Q: The target is the bacterial small ribosomal subunit protein bS20.

Target sequence: MANHKSAVKRVRQSEERRQRNRARKSRMKTAIKALEEAIDARDRELAAEKLNETISIIAKTASKGVIHRNTASRKISRLTRRVNALKAAESA

Starting nanobody, numbered sequentially along the chain: EVQLVESGGGLVQAGGSLRLSCAASGSISNVLYIGWYRQAPGKQRVVVASIVGGTLELYSNSVKGRFTISRDNAKNTVYLQMNSLKPEDTAVYYCWLLTYSINQYWGQGTQVTVSS

Folding the sequences together gives this model.
């Protein structure tokens, strides 16, 4: 059975974990939005730079358990295809 | 599980060239992301160059035009050709691999030192 000190510590640690997870999810959403804006503006150099950063952020968010790995894989793959299509359009 | 081993680091004069290698213990032909990060003293580890989705090559602005990422799938090795090196490129360089199931693997790093 846990004593009072152990229970208080678990509540505090749970609250701190929840705040970190919310911040990680917000950072990921901000990165995705910035990348999507670069893609929509057809800014190929910015989109490439943002894709690198965004992939790292999504992968870290999944490794911390904030989003499911399947969700992370789909987000990365779809964003990569959009950037790849933008680069291919330049060649044409 | 994949193990990554970097090599090719060393001391070089500004303006010189180095080629880094990252040998993987397994196939790299079907991974979501493989590439190079670097960490300068007192700084965070940042991306340098990568290959995404098998074909899309990405570079940070600080190395674009000077560094070239490539790979040899038969040897399960990824390379970073670094030309026109500057003192600012001094860092420990890490290879990073991300699978489609979001498993991440890092190498132990190789030191690159560029003297002025």
């Amino acid at each position: 059975m846990a004593n009072h000190k152990s229970a208080v510590k678990r509540v505090r640690q749970s609250e701190e974990r929840r705040q970190r997870n919310r911040a990680r999810k917000s950072r990921m959403k901000t990165a995705i939005k910035a990348l999507e804006e670069a893609i929509d503006a057809r800014d190929r150099e910015l989109a490439a730079e943002k894709l690198n950063e965004t992939i790292s952020i999504i992968a870290k968010t999944a490794s911390k358990g904030v989003i499911h790995r399947n969700t992370a894989s789909r987000k990365i793959s779809r964003l990569t295809r959009r950037v790849n299509a933008l680069k291919a359009a330049e060649s044409a | 599980e994949v193990q990554l081993v970097e090599s090719g680091g060393g001391l070089v004069q500004a303006g010189g060239s180095l080629r880094l290698s990252c040998a993987a213990s397994g196939s790299i032909s079907n991974v979501l992301y493989i590439g190079w990060y670097r960490q300068a003293p007192g700084k965070q580890r940042v991306v340098v160059a990568s290959i995404v989705g098998g074909t899309l090559e990405l570079y940070s602005n600080s190395v674009k035009g000077r560094f070239t990422i490539s790979r040899d799938n038969a040897k399960n090795t990824v390379y970073l050709q670094m030309n026109s090196l500057k003192p600012e490129d001094t860092a420990v360089y890490y290879c990073w691999l991300l699978t489609y199931s979001i498993n991440q693997y890092w190498g132990q790093g190789t030191q690159v030192t560029v003297s002025s």

A: All structures and effects on binding discussed here are computed, not measured.

Q: What happens when the binder's Val52 changes to Ser and Asn103 to Asp?

A: The mutant ranks far higher and becomes the running best. In CDR2, Val52 packs against target Ile55 and Thr80, whereas Ser only grazes Thr80. In CDR3, Asp103 turns a hydrogen bond with target Arg69 into a salt bridge. Binder Tyr33 trades its hydrogen bond to target Asn52 for one to Thr80 and gains packing on Ile76 and Thr80, while binder Trp96 and Leu98 leave target Ala59. The smaller serine may give Tyr33 room, but neither change can be credited alone.

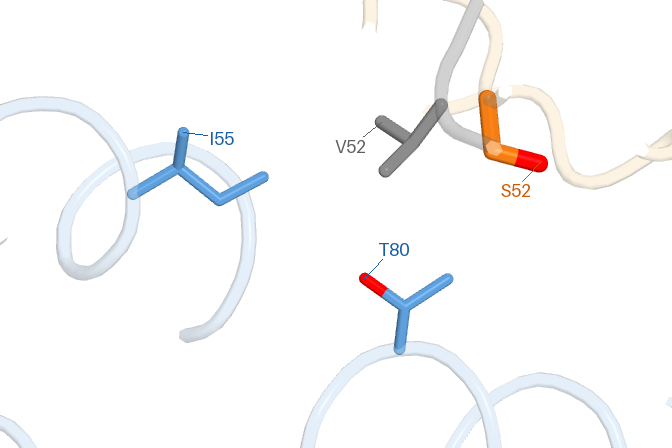
Val52 to Ser near target Ile55 and Thr80, with the old side chain gray, the new one orange and target residues blue. Each close-up shows one of several predicted models, with close polar atoms joined by dashes; only those that persist from model to model count as bonds in the text.

Q: And changing that new Asp103 to Arg?

A: It ranks about the same, so Asp stays. The salt bridge with target Arg69 gives way to two positive charges close together, and binder Leu98 regains target Ala59. The bridge seems to contribute little, perhaps because water screens the charges.

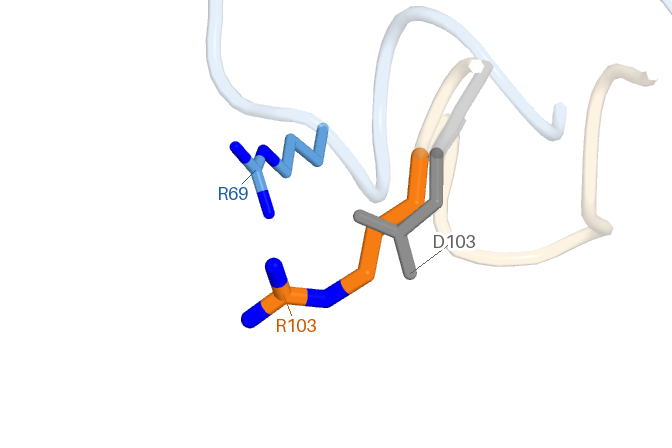
Asp103 to Arg beside target Arg69.

Q: What about Leu32 to Phe, in the binder's CDR1?

A: This mutant ranks higher and is the new running best. Leucine rests on target Ile76 and Ser77, and phenylalanine extends that contact to Ser73. The broad ring probably covers this stretch of helix more fully. Elsewhere, binder Gln104 gains a hydrogen bond to the backbone of target Ala59, and binder Tyr33 stops packing on Thr80.

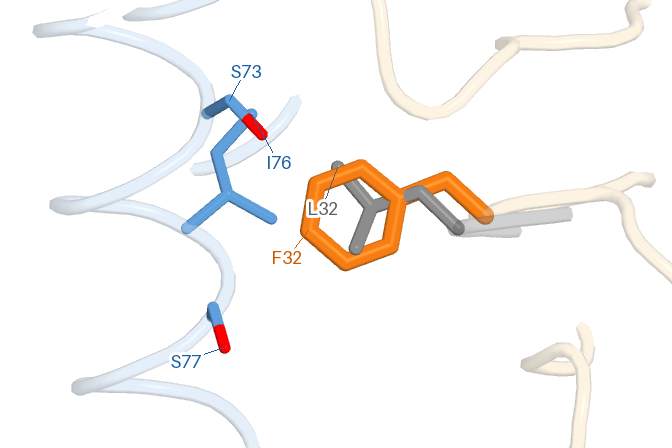
Leu32 to Phe with target Ser73, Ile76 and Ser77.

Q: Suppose the binder's Thr55 becomes Gly and Asp103 becomes Arg?

A: The rank hardly moves, and neither change is kept. Position 55, in CDR2, has no lasting contact with the target as either residue, although neighboring Leu56 loses its packing on target Val83. Arg103 again replaces the salt bridge to target Arg69 with a like charge, at no evident cost.

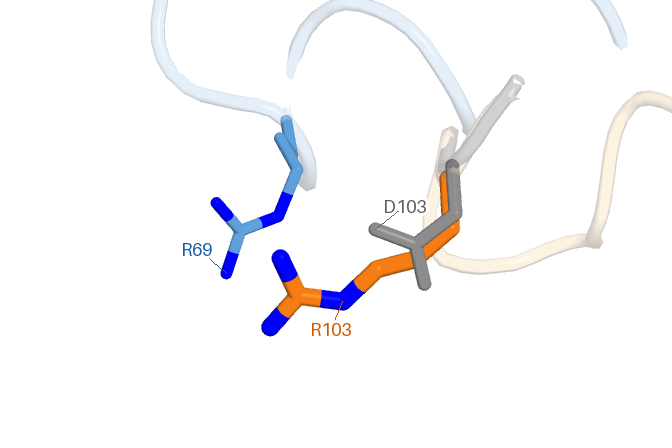
Asp103 to Arg next to target Arg69.

Q: How does the binder fare with Ile102 to Thr and Gln104 to Tyr, both in CDR3?

A: It ranks far lower. Ile102 lies against target Ala59, Arg69, Ala72 and Ser73, but the smaller, polar threonine keeps only Ala72 and Ser73. Tyr104 packs on target Ser56 and Ala59 in place of glutamine's hydrogen bond to the Ala59 backbone. Binder Leu98 picks up Ala59, and the backbone of binder Glu57 bonds to target Lys87, without making up the difference. Lost hydrophobic cover is a plausible cause, though either change could be responsible.

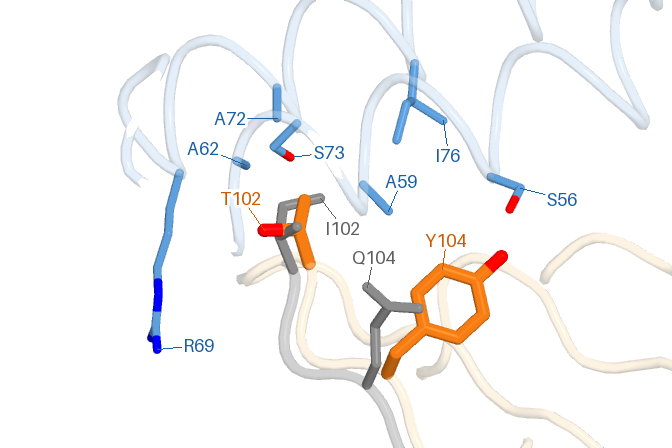
Ile102 to Thr and Gln104 to Tyr, with target Ser56, Ala59, Arg69, Ala72 and Ser73.

Q: What does Asp103 to Arg do by itself, now that the binder has Phe32?

A: The mutant ranks level with the running best, which keeps Asp. Arginine faces target Arg69 with no salt bridge, and binder Gln104 loses its hydrogen bond to the backbone of target Ala59. Neither interaction appears essential.

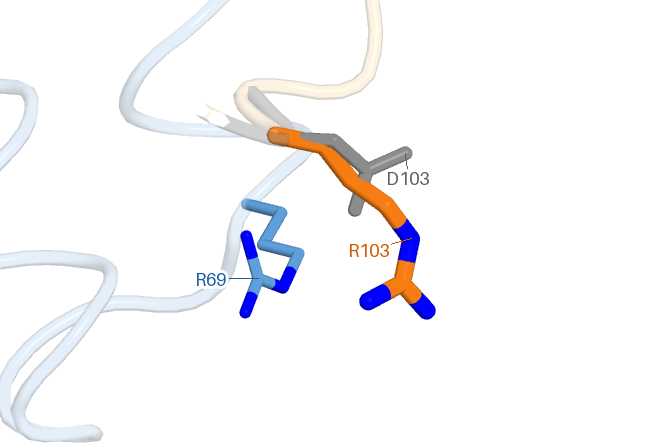
Asp103 to Arg and the nearby target Arg69.

Q: What of Ser50 to Asp together with Tyr59 to Leu, in the binder's CDR2?

A: That pair ranks far lower. In the running best, Ser50 hydrogen-bonds to target Asn52, and Tyr59 only brushes target Glu49 and Asn52. The mutant has no reliable predicted placement, so its contacts cannot be read. Aspartate may be hard to bury here, or the tyrosine may support the nanobody's own structure.

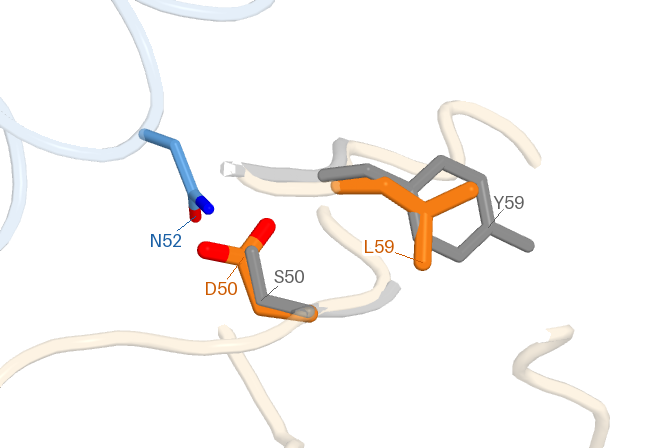
Ser50 to Asp and Tyr59 to Leu, overlaid on the earlier design's pose, with target Asn52.

Q: And the binder's Ser29 to Ala?

A: Its rank is essentially unchanged, and Ser stays. Neither residue makes steady contact with the target from this CDR1 position, so removing the hydroxyl presumably disturbs little.

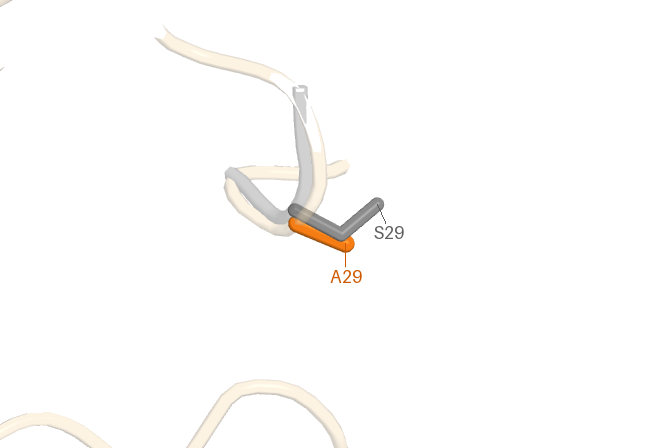
Ser29 to Ala, with no target residue close enough to be drawn.

Q: What follows from changing Tyr33 to Ser in the same loop?

A: The mutant ranks far lower. Tyrosine packs on target Ile55 and Ile76 and hydrogen-bonds to Thr80, while serine holds none of these contacts. Binder Phe32 shifts from target Ser73 to Thr80, and binder Leu98 meets Ala59. Serine has a hydroxyl too, but it seems much too short to replace a ring lying against the isoleucines.

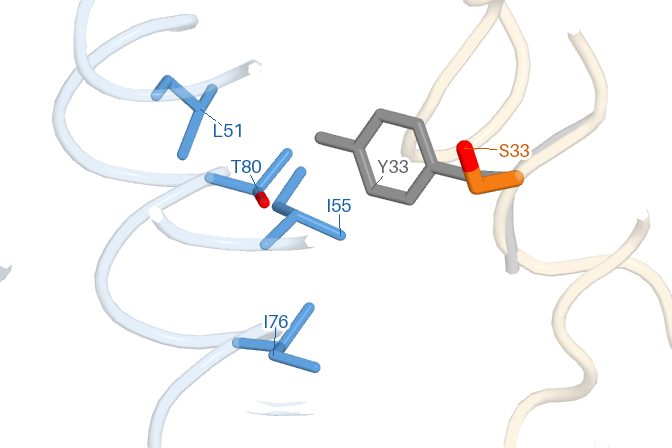
Tyr33 to Ser with target Leu51, Ile55, Ile76 and Thr80.

Q: How about Leu58 to Tyr, in the binder's CDR2?

A: This ranks far below the running best. Leucine nestles against target Ala48, Leu51 and Asn52, whereas tyrosine touches Ala48 and Glu49. In the framework, Tyr37 loses its hydrogen bond to target Ser56 and Asn61 its packing on Glu49, though binder Leu98 gains Ala59. The ring is probably too bulky for the spot that leucine fills.

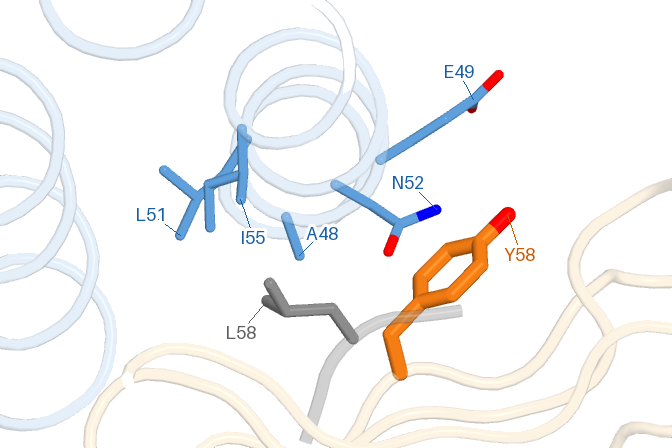
Leu58 to Tyr with target Ala48, Glu49, Leu51 and Asn52.

Q: What if the binder's Tyr59 goes to Asp and Tyr100 to Ile?

A: The result ranks far lower, and the prediction cannot place it on the target with confidence. Beforehand, Tyr59 lightly touches target Glu49 and Asn52, and Tyr100 in CDR3 bonds to target Ser73 through its backbone. Both mutants that replace Tyr59 lose a dependable placement, which hints at a structural role, but each carries another change as well.

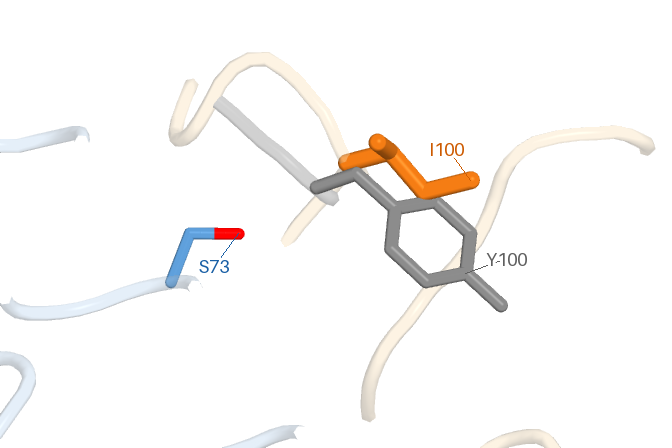
Tyr100 to Ile, overlaid on the earlier design's pose, with target Ser73.

Q: And Tyr100 to Arg with Asp103 to Asn, in the binder's CDR3?

A: The two designs rank about equally, so the running best stands. Arg100 keeps the hydrogen bond to target Ser73, as a bond made by the backbone needs no particular side chain. Asn103 hydrogen-bonds to target Arg69 in place of the salt bridge. This tolerance suggests, without proving it, that Ser52 matters more than Asp103 in the first mutant.

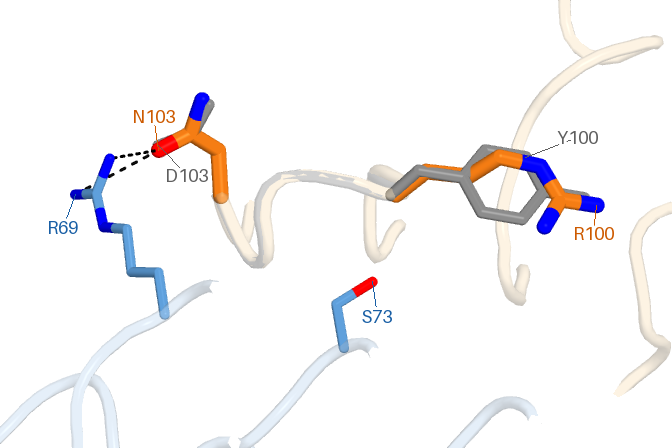
Tyr100 to Arg and Asp103 to Asn with target Arg69 and Ser73.

Q: Where does the binder's Phe32 to Ile come out?

A: It ranks lower. Phenylalanine spans target Ser73, Ile76 and Ser77, but isoleucine reaches only Ile76. Binder Tyr33 gains packing on target Thr80, and binder Leu98 on Ala59, without compensating. Being hydrophobic is apparently not enough here, and the breadth of the ring seems to count.

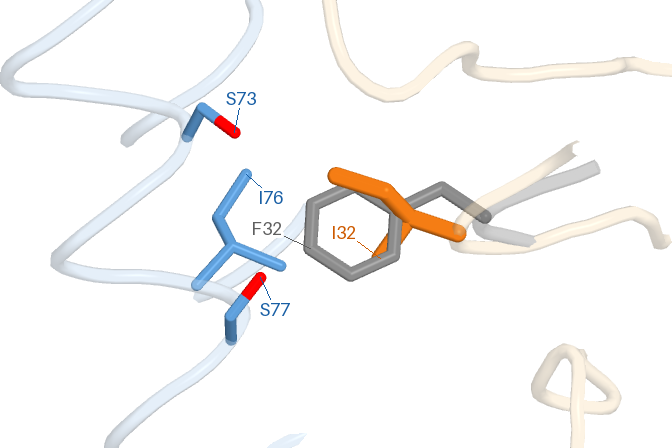
Phe32 to Ile with target Ser73, Ile76 and Ser77.

Q: What is the effect of Leu58 to Thr in the binder?

A: The mutant ranks much lower. Threonine still packs on target Ala48 and Asn52 and even adds a hydrogen bond to Asn52, while binder Leu98 gains Ala59. However, threonine misses target Leu51, just as tyrosine does. The leucine-to-leucine fit looks more valuable than an extra polar bond.

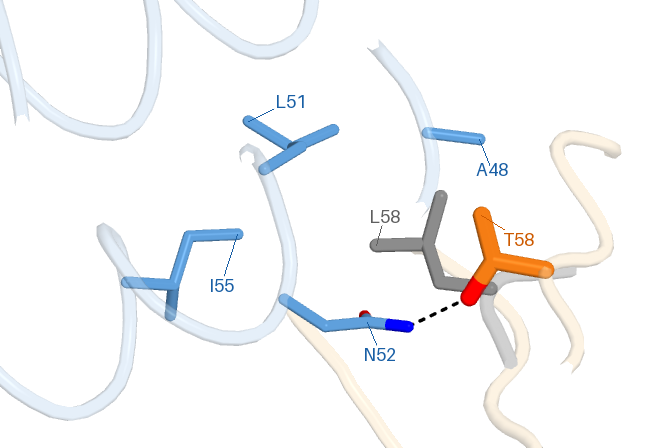
Leu58 to Thr with target Ala48, Leu51, Asn52 and Ile55.

Q: And changing the binder's Tyr33 to Leu?

A: That ranks far lower. Leucine holds on to target Ile55, but gives up tyrosine's packing on Ile76 and its hydrogen bond to Thr80. Binder Leu56 also leaves target Val83, while binder Leu98 picks up Ala59. With serine also ranking so low, the site appears to need the ring and its hydroxyl together.

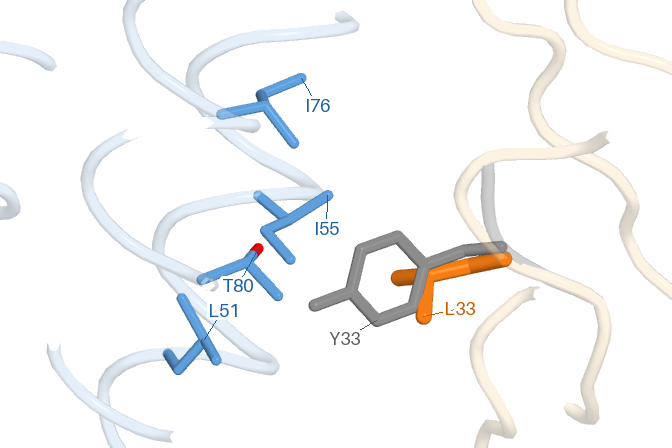
Tyr33 to Leu with target Leu51, Ile55, Ile76 and Thr80.

Q: What about Phe32 to Leu combined with Ile102 to Val in the binder?

A: The combination ranks lower. Leu32 keeps target Ile76 but not Ser73 or Ser77, and the shorter Val102 keeps Ala59, Ala72 and Ser73 but not Arg69. Binder Gln104 loses its bond to target Ala59, and binder Tyr33 gains packing on Thr80. Leu32 already ranks below Phe32 in the earlier comparison, so valine's share is unclear.

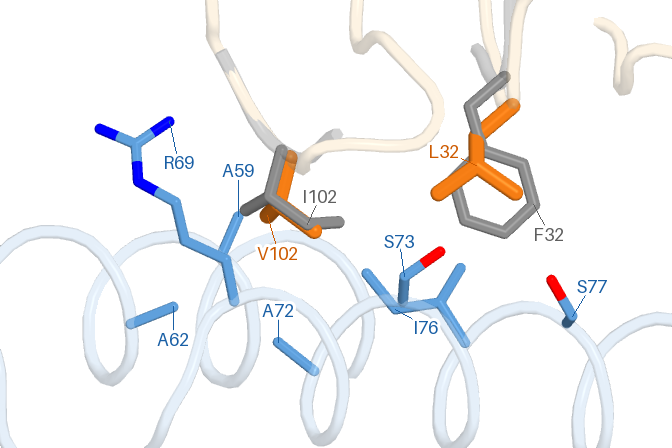
Phe32 to Leu and Ile102 to Val with target Ala59, Arg69, Ala72, Ser73, Ile76 and Ser77.

Q: How does Ser101 to Glu, in the binder's CDR3, compare?

A: It ranks much the same and is not carried forward. Ser101 makes a backbone hydrogen bond to target Arg69, whereas glutamate only skims that residue and forms no salt bridge. Polar contacts with Arg69 again seem to carry little weight.

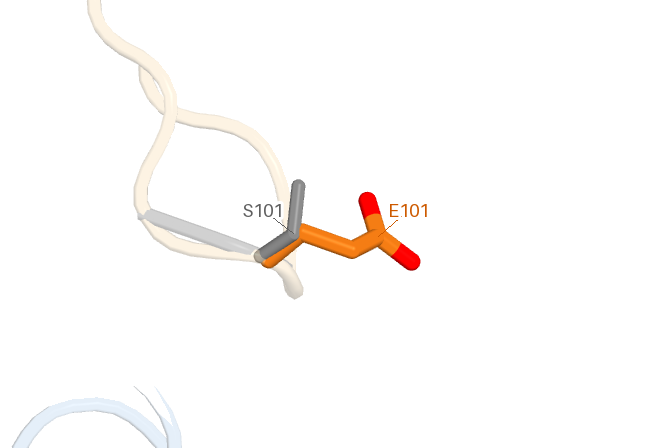
Ser101 to Glu, with no target residue near enough to be drawn.

Q: And the binder's Tyr33 to Met along with Ser50 to Gly?

A: This mutant ranks far lower. Methionine retains target Ile55 but loses Ile76 and the bond to Thr80, and glycine gives up serine's hydrogen bond to target Asn52. Binder Phe32 slides off target Ser73 and Ser77 onto Thr80. Losing Tyr33 could explain the drop, so the cost of Gly50 is unknown.

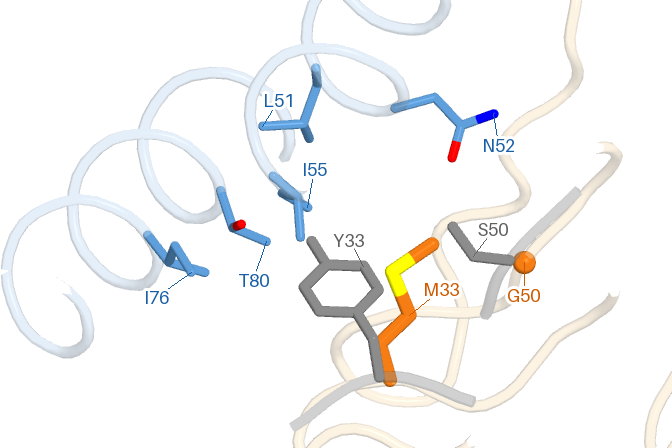
Tyr33 to Met and Ser50 to Gly with target Asn52, Ile55, Ile76 and Thr80.

Q: Which design is best overall?

A: It is the one carrying Leu32 to Phe, Val52 to Ser and Asn103 to Asp. It ranks far higher than the start, and its interface is predicted with confidence.

Final sequence: EVQLVESGGGLVQAGGSLRLSCAASGSISNVFYIGWYRQAPGKQRVVVASISGGTLELYSNSVKGRFTISRDNAKNTVYLQMNSLKPEDTAVYYCWLLTYSIDQYWGQGTQVTVSS

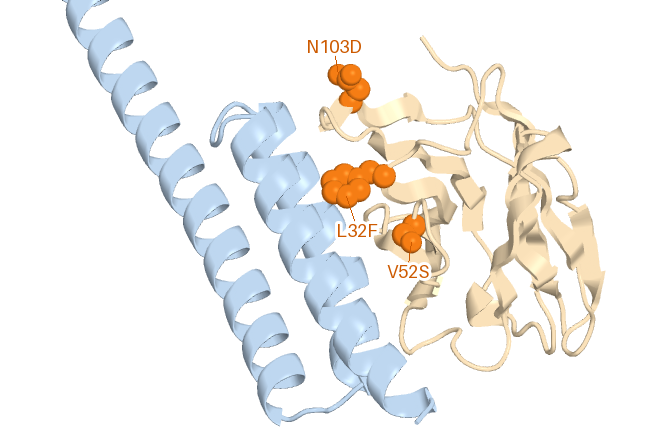
The whole final complex, with the target pale blue, the binder pale orange and the side chains that differ from the start as orange spheres.

Q: What does this target want from a binder?

A: The predictions favor close-fitting hydrophobic side chains against its helices. The clearest preferences are binder Tyr33, packing on target Ile55 and Ile76 and bonding to Thr80; binder Leu58, fitted against target Ala48, Leu51 and Asn52; and binder Phe32, spread over target Ser73, Ile76 and Ser77.

On evidence from paired changes only, they also favor a small Ser52 and keeping Ser50, Tyr59, Ile102 and Gln104 in the binder. Binder positions 29, 55, 100, 101 and 103 look more tolerant, and charge pairing with target Arg69 brings little predicted benefit. What they disfavor is replacing Tyr33, giving up the ring at 32, or putting a bulky aromatic or short polar side chain at 58.